The binder covered the exposed edge of a β-sheet, a largely hydrophobic patch on the sheet's face, and part of a neighboring helix. This surface belonged to a bacterial coenzyme Q-binding protein COQ10 START domain-containing protein. All structures and changes in binding described here were predicted by computation, and none was measured.

Target sequence: MTEIRRSALLPYSSGIIYQLINDVESYPQYMDGCVGAEVLSRSEDLMEARLDLAKAGIKLSFITRNQLKHNRSVSLKLVDGPFDDLRGEWTLLALGDEACKVSLHLHFVLANSLVGAATKQLFNSVANNLVDALVKRANAQYGK

Starting minibinder, 67 residues: EKIAFIFDEDELPDNIEEYVKSLSPEEKKELLKLLRLFLEVYESPYMENLEEEAKVFRKIVKLLEEQ

Predicted starting complex, target first:
Amino acid sequence: MTEIRRSALLPYSSGIIYQLINDVESYPQYMDGCVGAEVLSRSEDLMEARLDLAKAGIKLSFITRNQLKHNRSVSLKLVDGPFDDLRGEWTLLALGDEACKVSLHLHFVLANSLVGAATKQLFNSVANNLVDALVKRANAQYGK
Amino acid sequence: EKIAFIFDEDELPDNIEEYVKSLSPEEKKELLKLLRLFLEVYESPYMENLEEEAKVFRKIVKLLEEQ
Repeated sequence: MTEIRRSALLPYSSGIIYQLINDVESYPQYMDGCVGAEVLSRSEDLMEARLDLAKAGIKLSFITRNQLKHNRSVSLKLVDGPFDDLRGEWTLLALGDEACKVSLHLHFVLANSLVGAATKQLFNSVANNLVDALVKRANAQYGK
Repeated sequence: EKIAFIFDEDELPDNIEEYVKSLSPEEKKELLKLLRLFLEVYESPYMENLEEEAKVFRKIVKLLEEQ
């Protein structure tokens, strides 16, 4: 599958969840398959970051440019990596001051000439678990 | 006590009665709170793309209220 459309209703503010999405340097601490992350540039409305994925001797690294709308969305596009297409959008819907709906819409096609089936499985696994990992992290940091 | 309702937008649950039965009392309470908050926001006329989610969530709310 090349599409992810996954959501969560959370008892945390959109501001808290926005901060977690953008704390990409912490991803290796909790996202299975993510072994490195580096913010290459950051401003109020833009961030470029490299993510390094690895599992069982399989490796994949790529760079995205993320358009940021404070507490509302993070839209990402590929800058460099072995993809024919990589596009995504995190969206946040505030549900009052203390809850939100977070959604991830992600489209990805890895380049067959650059990566094999195991690398596609690595990315697919990480991508399908992104929302679930984020929720688990939020519960660990802000849950009671 | 840390409820989050995670779902695939393309595969909303068909058998909501069994889903609701699988929840603890605390999970039911928190889910009801989150769904009511969502439905309050959804009632805005600007949320047409969430209609299928709202239909399923209204059914879940009715089941939780009948407990």

The binder's strand paired with the sheet edge, with F5, F7 and the adjoining loop residue E9 making backbone hydrogen bonds to target L9, S7 and R5, respectively. Its second helix laid L34, F38 and V41 over target L9, L93 and L95, while binder D8 and E53 formed salt bridges with target R6 and K101. Each mutant was compared with its parent, the best design up to that point.

D10W replaced a loop aspartate that only grazed target R5. Predicted binding was reduced. Tryptophan made little more contact, and although binder F7 gained some packing, the mutation probably traded a useful negative charge near arginine for exposed hydrophobic bulk.

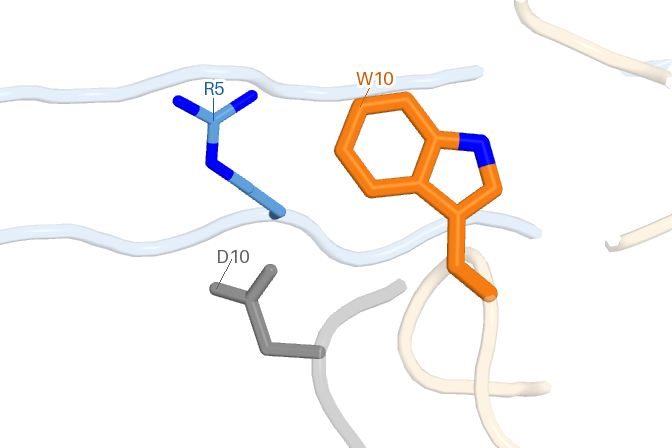
D10W near target R5, with the old binder laid onto the new pose, the old side chain in gray, the new in orange and the target's residues in blue. Throughout, dashed lines are the polar contacts of just the one model drawn; the discussion ignores those that don't recur across predictions.

V41W enlarged a second-helix valine that rested on target L93 and L95. Predicted binding was essentially unchanged. Tryptophan reached the same leucines while binder F38 lost L95 and M47 lost L93, so the ring seemed merely to take over its neighbors' work.

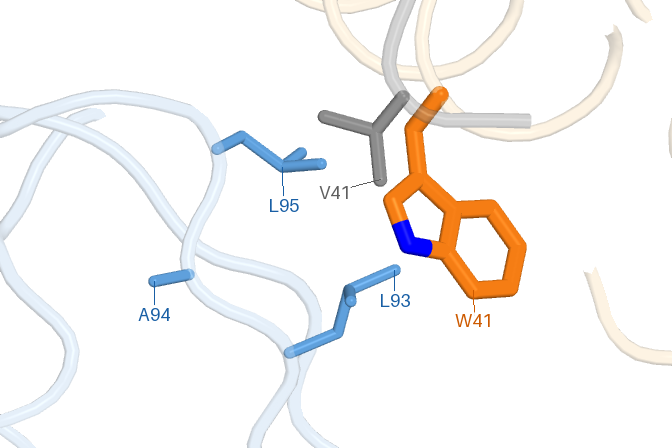
V41W beside target L93, A94 and L95.

L34M altered a leucine in the same helix that lay against target L9, L10 and P11. The modelled interaction got stronger, and this mutant became the parent. Methionine kept L9 and L10 and reached target A99 in place of P11, while binder E30 and L35 picked up P11 and L9, respectively. Its flexible, unbranched chain probably fitted this surface more comfortably.

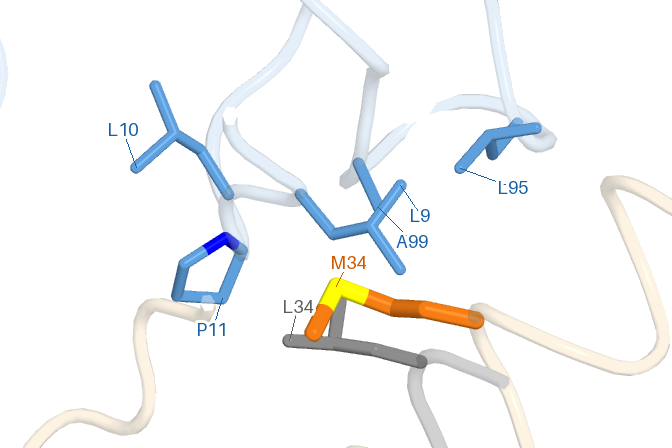
L34M among target L9, L10, P11, L95 and A99.

M34V shortened that methionine, which touched target L9, L10 and A99. Predicted affinity fell. Valine reached only L9 and P11, and binder F5 lost its packing on L9. A short, β-branched residue likely lacked reach, and it is also less suited to a helix.

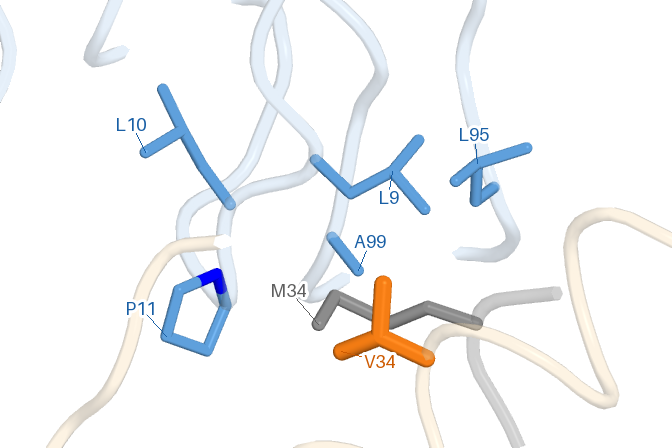
M34V among target L9, L10, P11, L95 and A99.

K2L changed a lysine near the binder's N-terminus that brushed target P11, Y12 and N139. The calculation disfavored it. Leucine nevertheless settled against target P11, Y12 and G143, while binder E9 lost a hydrogen bond to target S103. The added peripheral packing may not have repaid that polar loss.

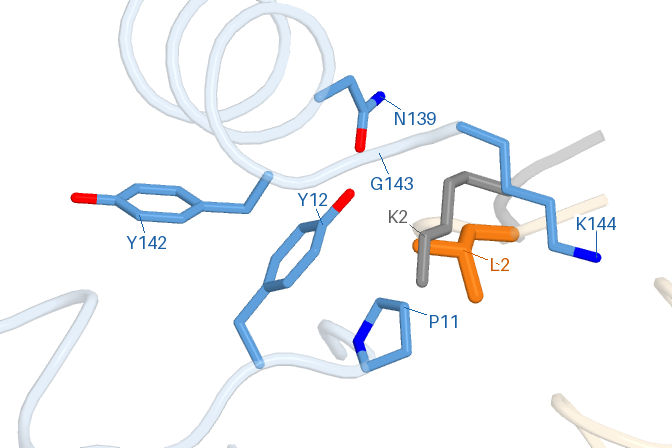
K2L near target P11, Y12, N139 and G143.

F5L+M34A trimmed two residues: strand F5, which both hydrogen-bonded to and leaned on target L9, and M34, which covered L9, L10 and A99. This was a far poorer predicted binder. No bound arrangement could be modelled reliably. Stripping cover from L9 on two sides was a plausible cause, though the mutations' shares could not be separated.

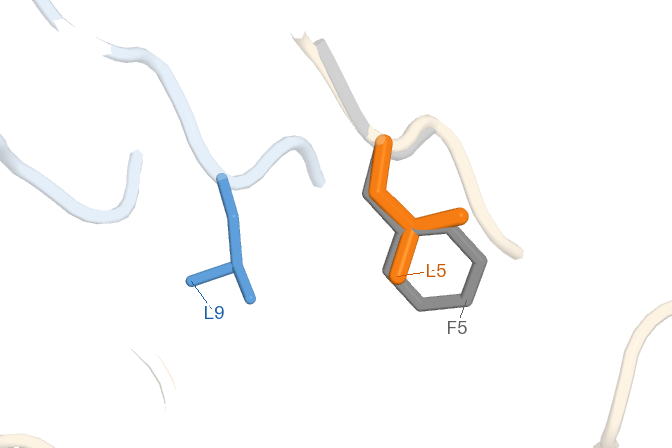
F5L beside target L9.

F7Y added a hydroxyl to a strand phenylalanine that paired with target S7 and contacted S7, A8 and K101. Predicted affinity stayed about level. Tyrosine retained the backbone bond and packing at S7, suggesting that the other contacts mattered little. Phenylalanine was kept.

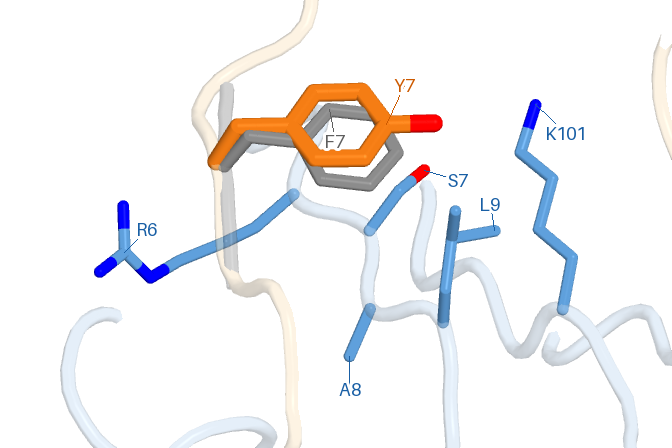
F7Y with target S7, A8, L9 and K101.

I3H replaced a loop isoleucine that skimmed target L9 and P11. Predicted binding was improved, and H3 joined M34 in the parent. Histidine was just as marginal a contact. Elsewhere, binder E9 gained packing on target R6 and S7, and binder F57 on K101, while other contacts disappeared. These shifts offered no clear explanation.

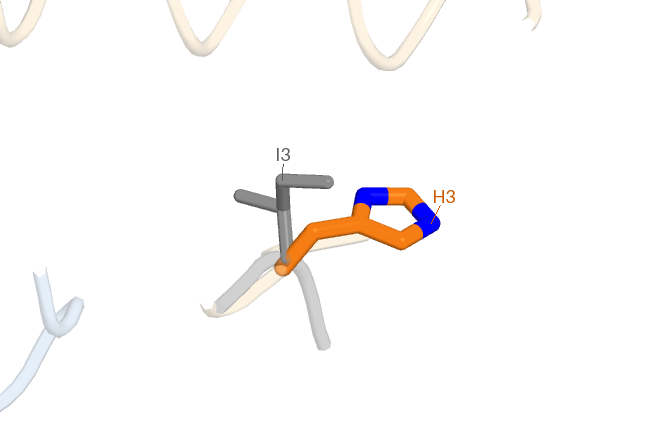
I3H, with no target residue close enough to be drawn.

M34L restored the original leucine where methionine now touched target L9, L10 and P11. The modelled interaction weakened. Leucine held only L9, and the losses elsewhere included binder D8's salt bridge to target R6. Methionine had now been preferred in two backgrounds, here without touching A99, which pointed to overall fit more than to any single contact.

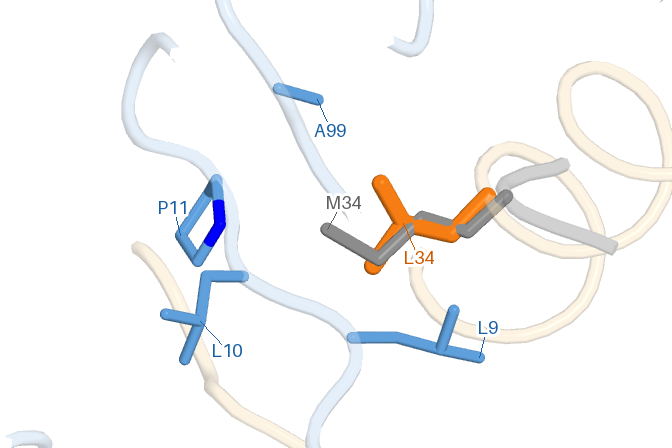
M34L among target L9, L10, P11 and A99.

I16S changed a first-helix isoleucine with no lasting target contact. Predicted binding was reduced. Serine also stayed clear of the target, so the interface gave no reason. A small polar residue may have supported the binder's own fold less well.

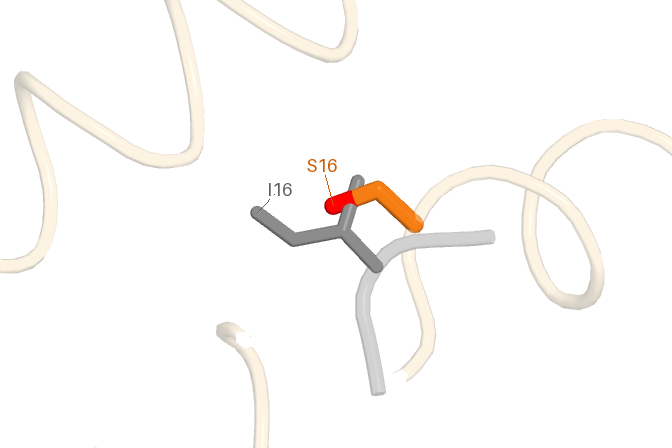
I16S, with no target residue near enough to show.

A4S+N15D combined changes to a loop alanine, loosely touching target L9, L10, P11, V135 and N139, and a first-helix asparagine off the interface. The pair was disfavored by the calculation. Serine formed a hydrogen bond to N139, D15 made no steady contact, and binder E9 lost its packing on target R6. A new hydrogen bond must compete with water, so it may have brought little benefit, but either mutation could have caused the decline.

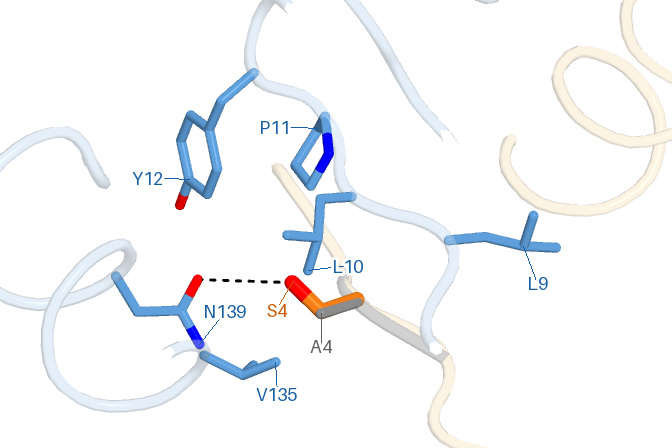
A4S near target L10, P11, V135 and N139.

A4S+F38Y changed the same lightly engaged alanine along with the second-helix phenylalanine lying on target L93, L95 and K101. Predicted affinity dropped. Serine again bonded to N139, tyrosine lost L95, and binder E9 lost its R6 packing and a hydrogen bond to S7. The hydroxyl may have suited the leucine patch poorly, although A4S, shared by both pairs and never tested alone, was also suspect.

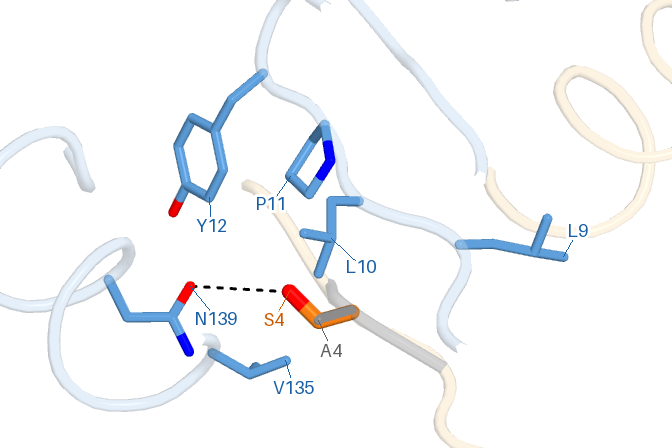
A4S with target L9, L10, V135 and N139.

H3I+E9D reverted the histidine grazing target L9 and P11 and shortened a busy glutamate. Besides its backbone bond, E9 had formed a salt bridge with target R5, lain along R5, R6 and S7, and hydrogen-bonded to S7 and H105. The modelled interaction became much weaker. Aspartate kept the hydrogen bonds but lost the salt bridge and some packing, and binder D10 lost its own bridge to R5. Equal charge apparently could not replace reach, though undoing the favorable I3H probably contributed too.

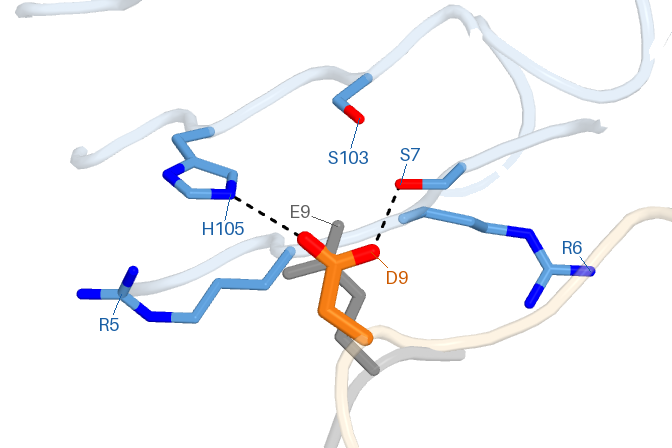
E9D with target R5, R6, S7 and H105.

F7M removed the ring from the strand residue that paired with target S7 and now leaned on L9. The result was a poorer predicted binder. Methionine kept both contacts and added a hydrogen bond to S7, but binder F5 lost its packing on L9, and I6 came away from target D132 and V135. Since tyrosine had been tolerated, an aromatic ring may have helped seat the whole strand.

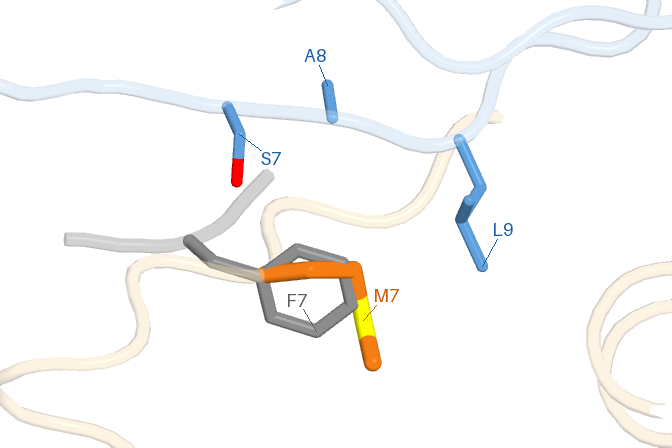
F7M beside target S7, A8 and L9.

F38I+F57K replaced two phenylalanines, F38 on target L93, L95 and K101 and third-helix F57 on K101. Predicted affinity fell sharply. Isoleucine touched L9 and L95, while the new lysine put a positive charge next to K101. Binder Y42 gained a hydrogen bond to K101, but E9 lost its R5 salt bridge and H105 bond. Charge repulsion and lost aromatic packing were both plausible causes, neither tested alone.

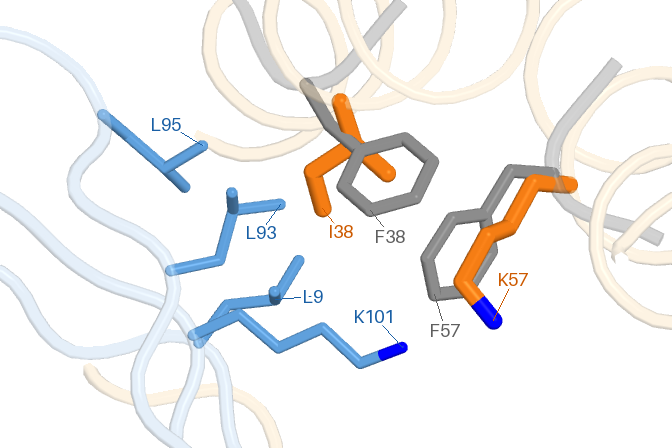
F38I+F57K with target L9, L93, L95 and K101.

E30Q+P45E changed two second-helix residues, neither then in steady contact with the target. The calculation favored the pair, and both were kept. Glutamine just brushed target P11, E45 remained off the interface, and binder M34 lost P11. These contacts did not explain the gain. Replacing proline may have steadied the helix, but neither mutation could be credited separately.

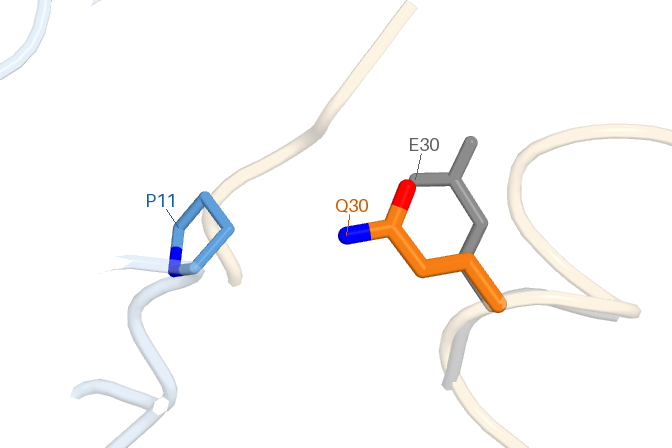
E30Q near target P11.

That mutant was the best design overall. It carried I3H+E30Q+L34M+P45E, had a confidently modelled interface, and was a far better predicted binder than the start.

Final sequence: EKHAFIFDEDELPDNIEEYVKSLSPEEKKQLLKMLRLFLEVYESEYMENLEEEAKVFRKIVKLLEEQ

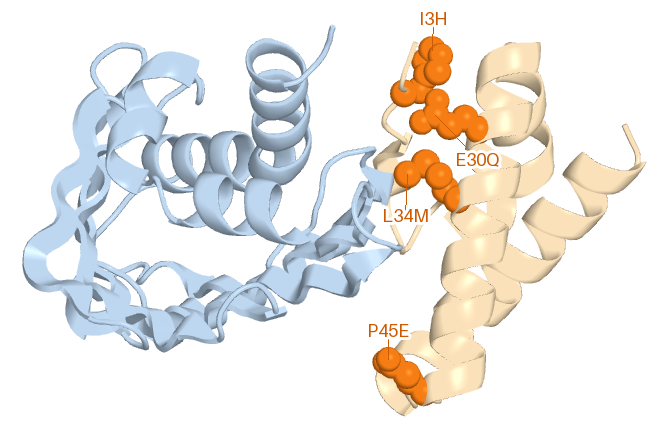
The whole final complex, with the target in pale blue, the binder in pale orange and the side chains that differ from the start as orange spheres.

Taken together, the predictions favored a binder that paired a strand with target R5 through L9 and covered the adjacent leucines with a helix. Along the strand, that meant F5 on target L9, I6 against target D132 and V135, and an aromatic residue at position 7. Acidic residues at binder positions 8 to 10 met target R5 and R6, with glutamate's length apparently useful at 9. In the helices, methionine was the best residue tried at 34, extra bulk at 41 brought nothing, and the favored designs kept F38, E53 and F57 around target K101. Histidine at 3 and the Q30 and E45 pair also helped, despite little direct contact. The calculations argued against shrinking the residues over target L9, placing positive charge beside K101, swapping binder I16 for a small polar residue, or assuming that an extra contact at the rim would raise predicted affinity.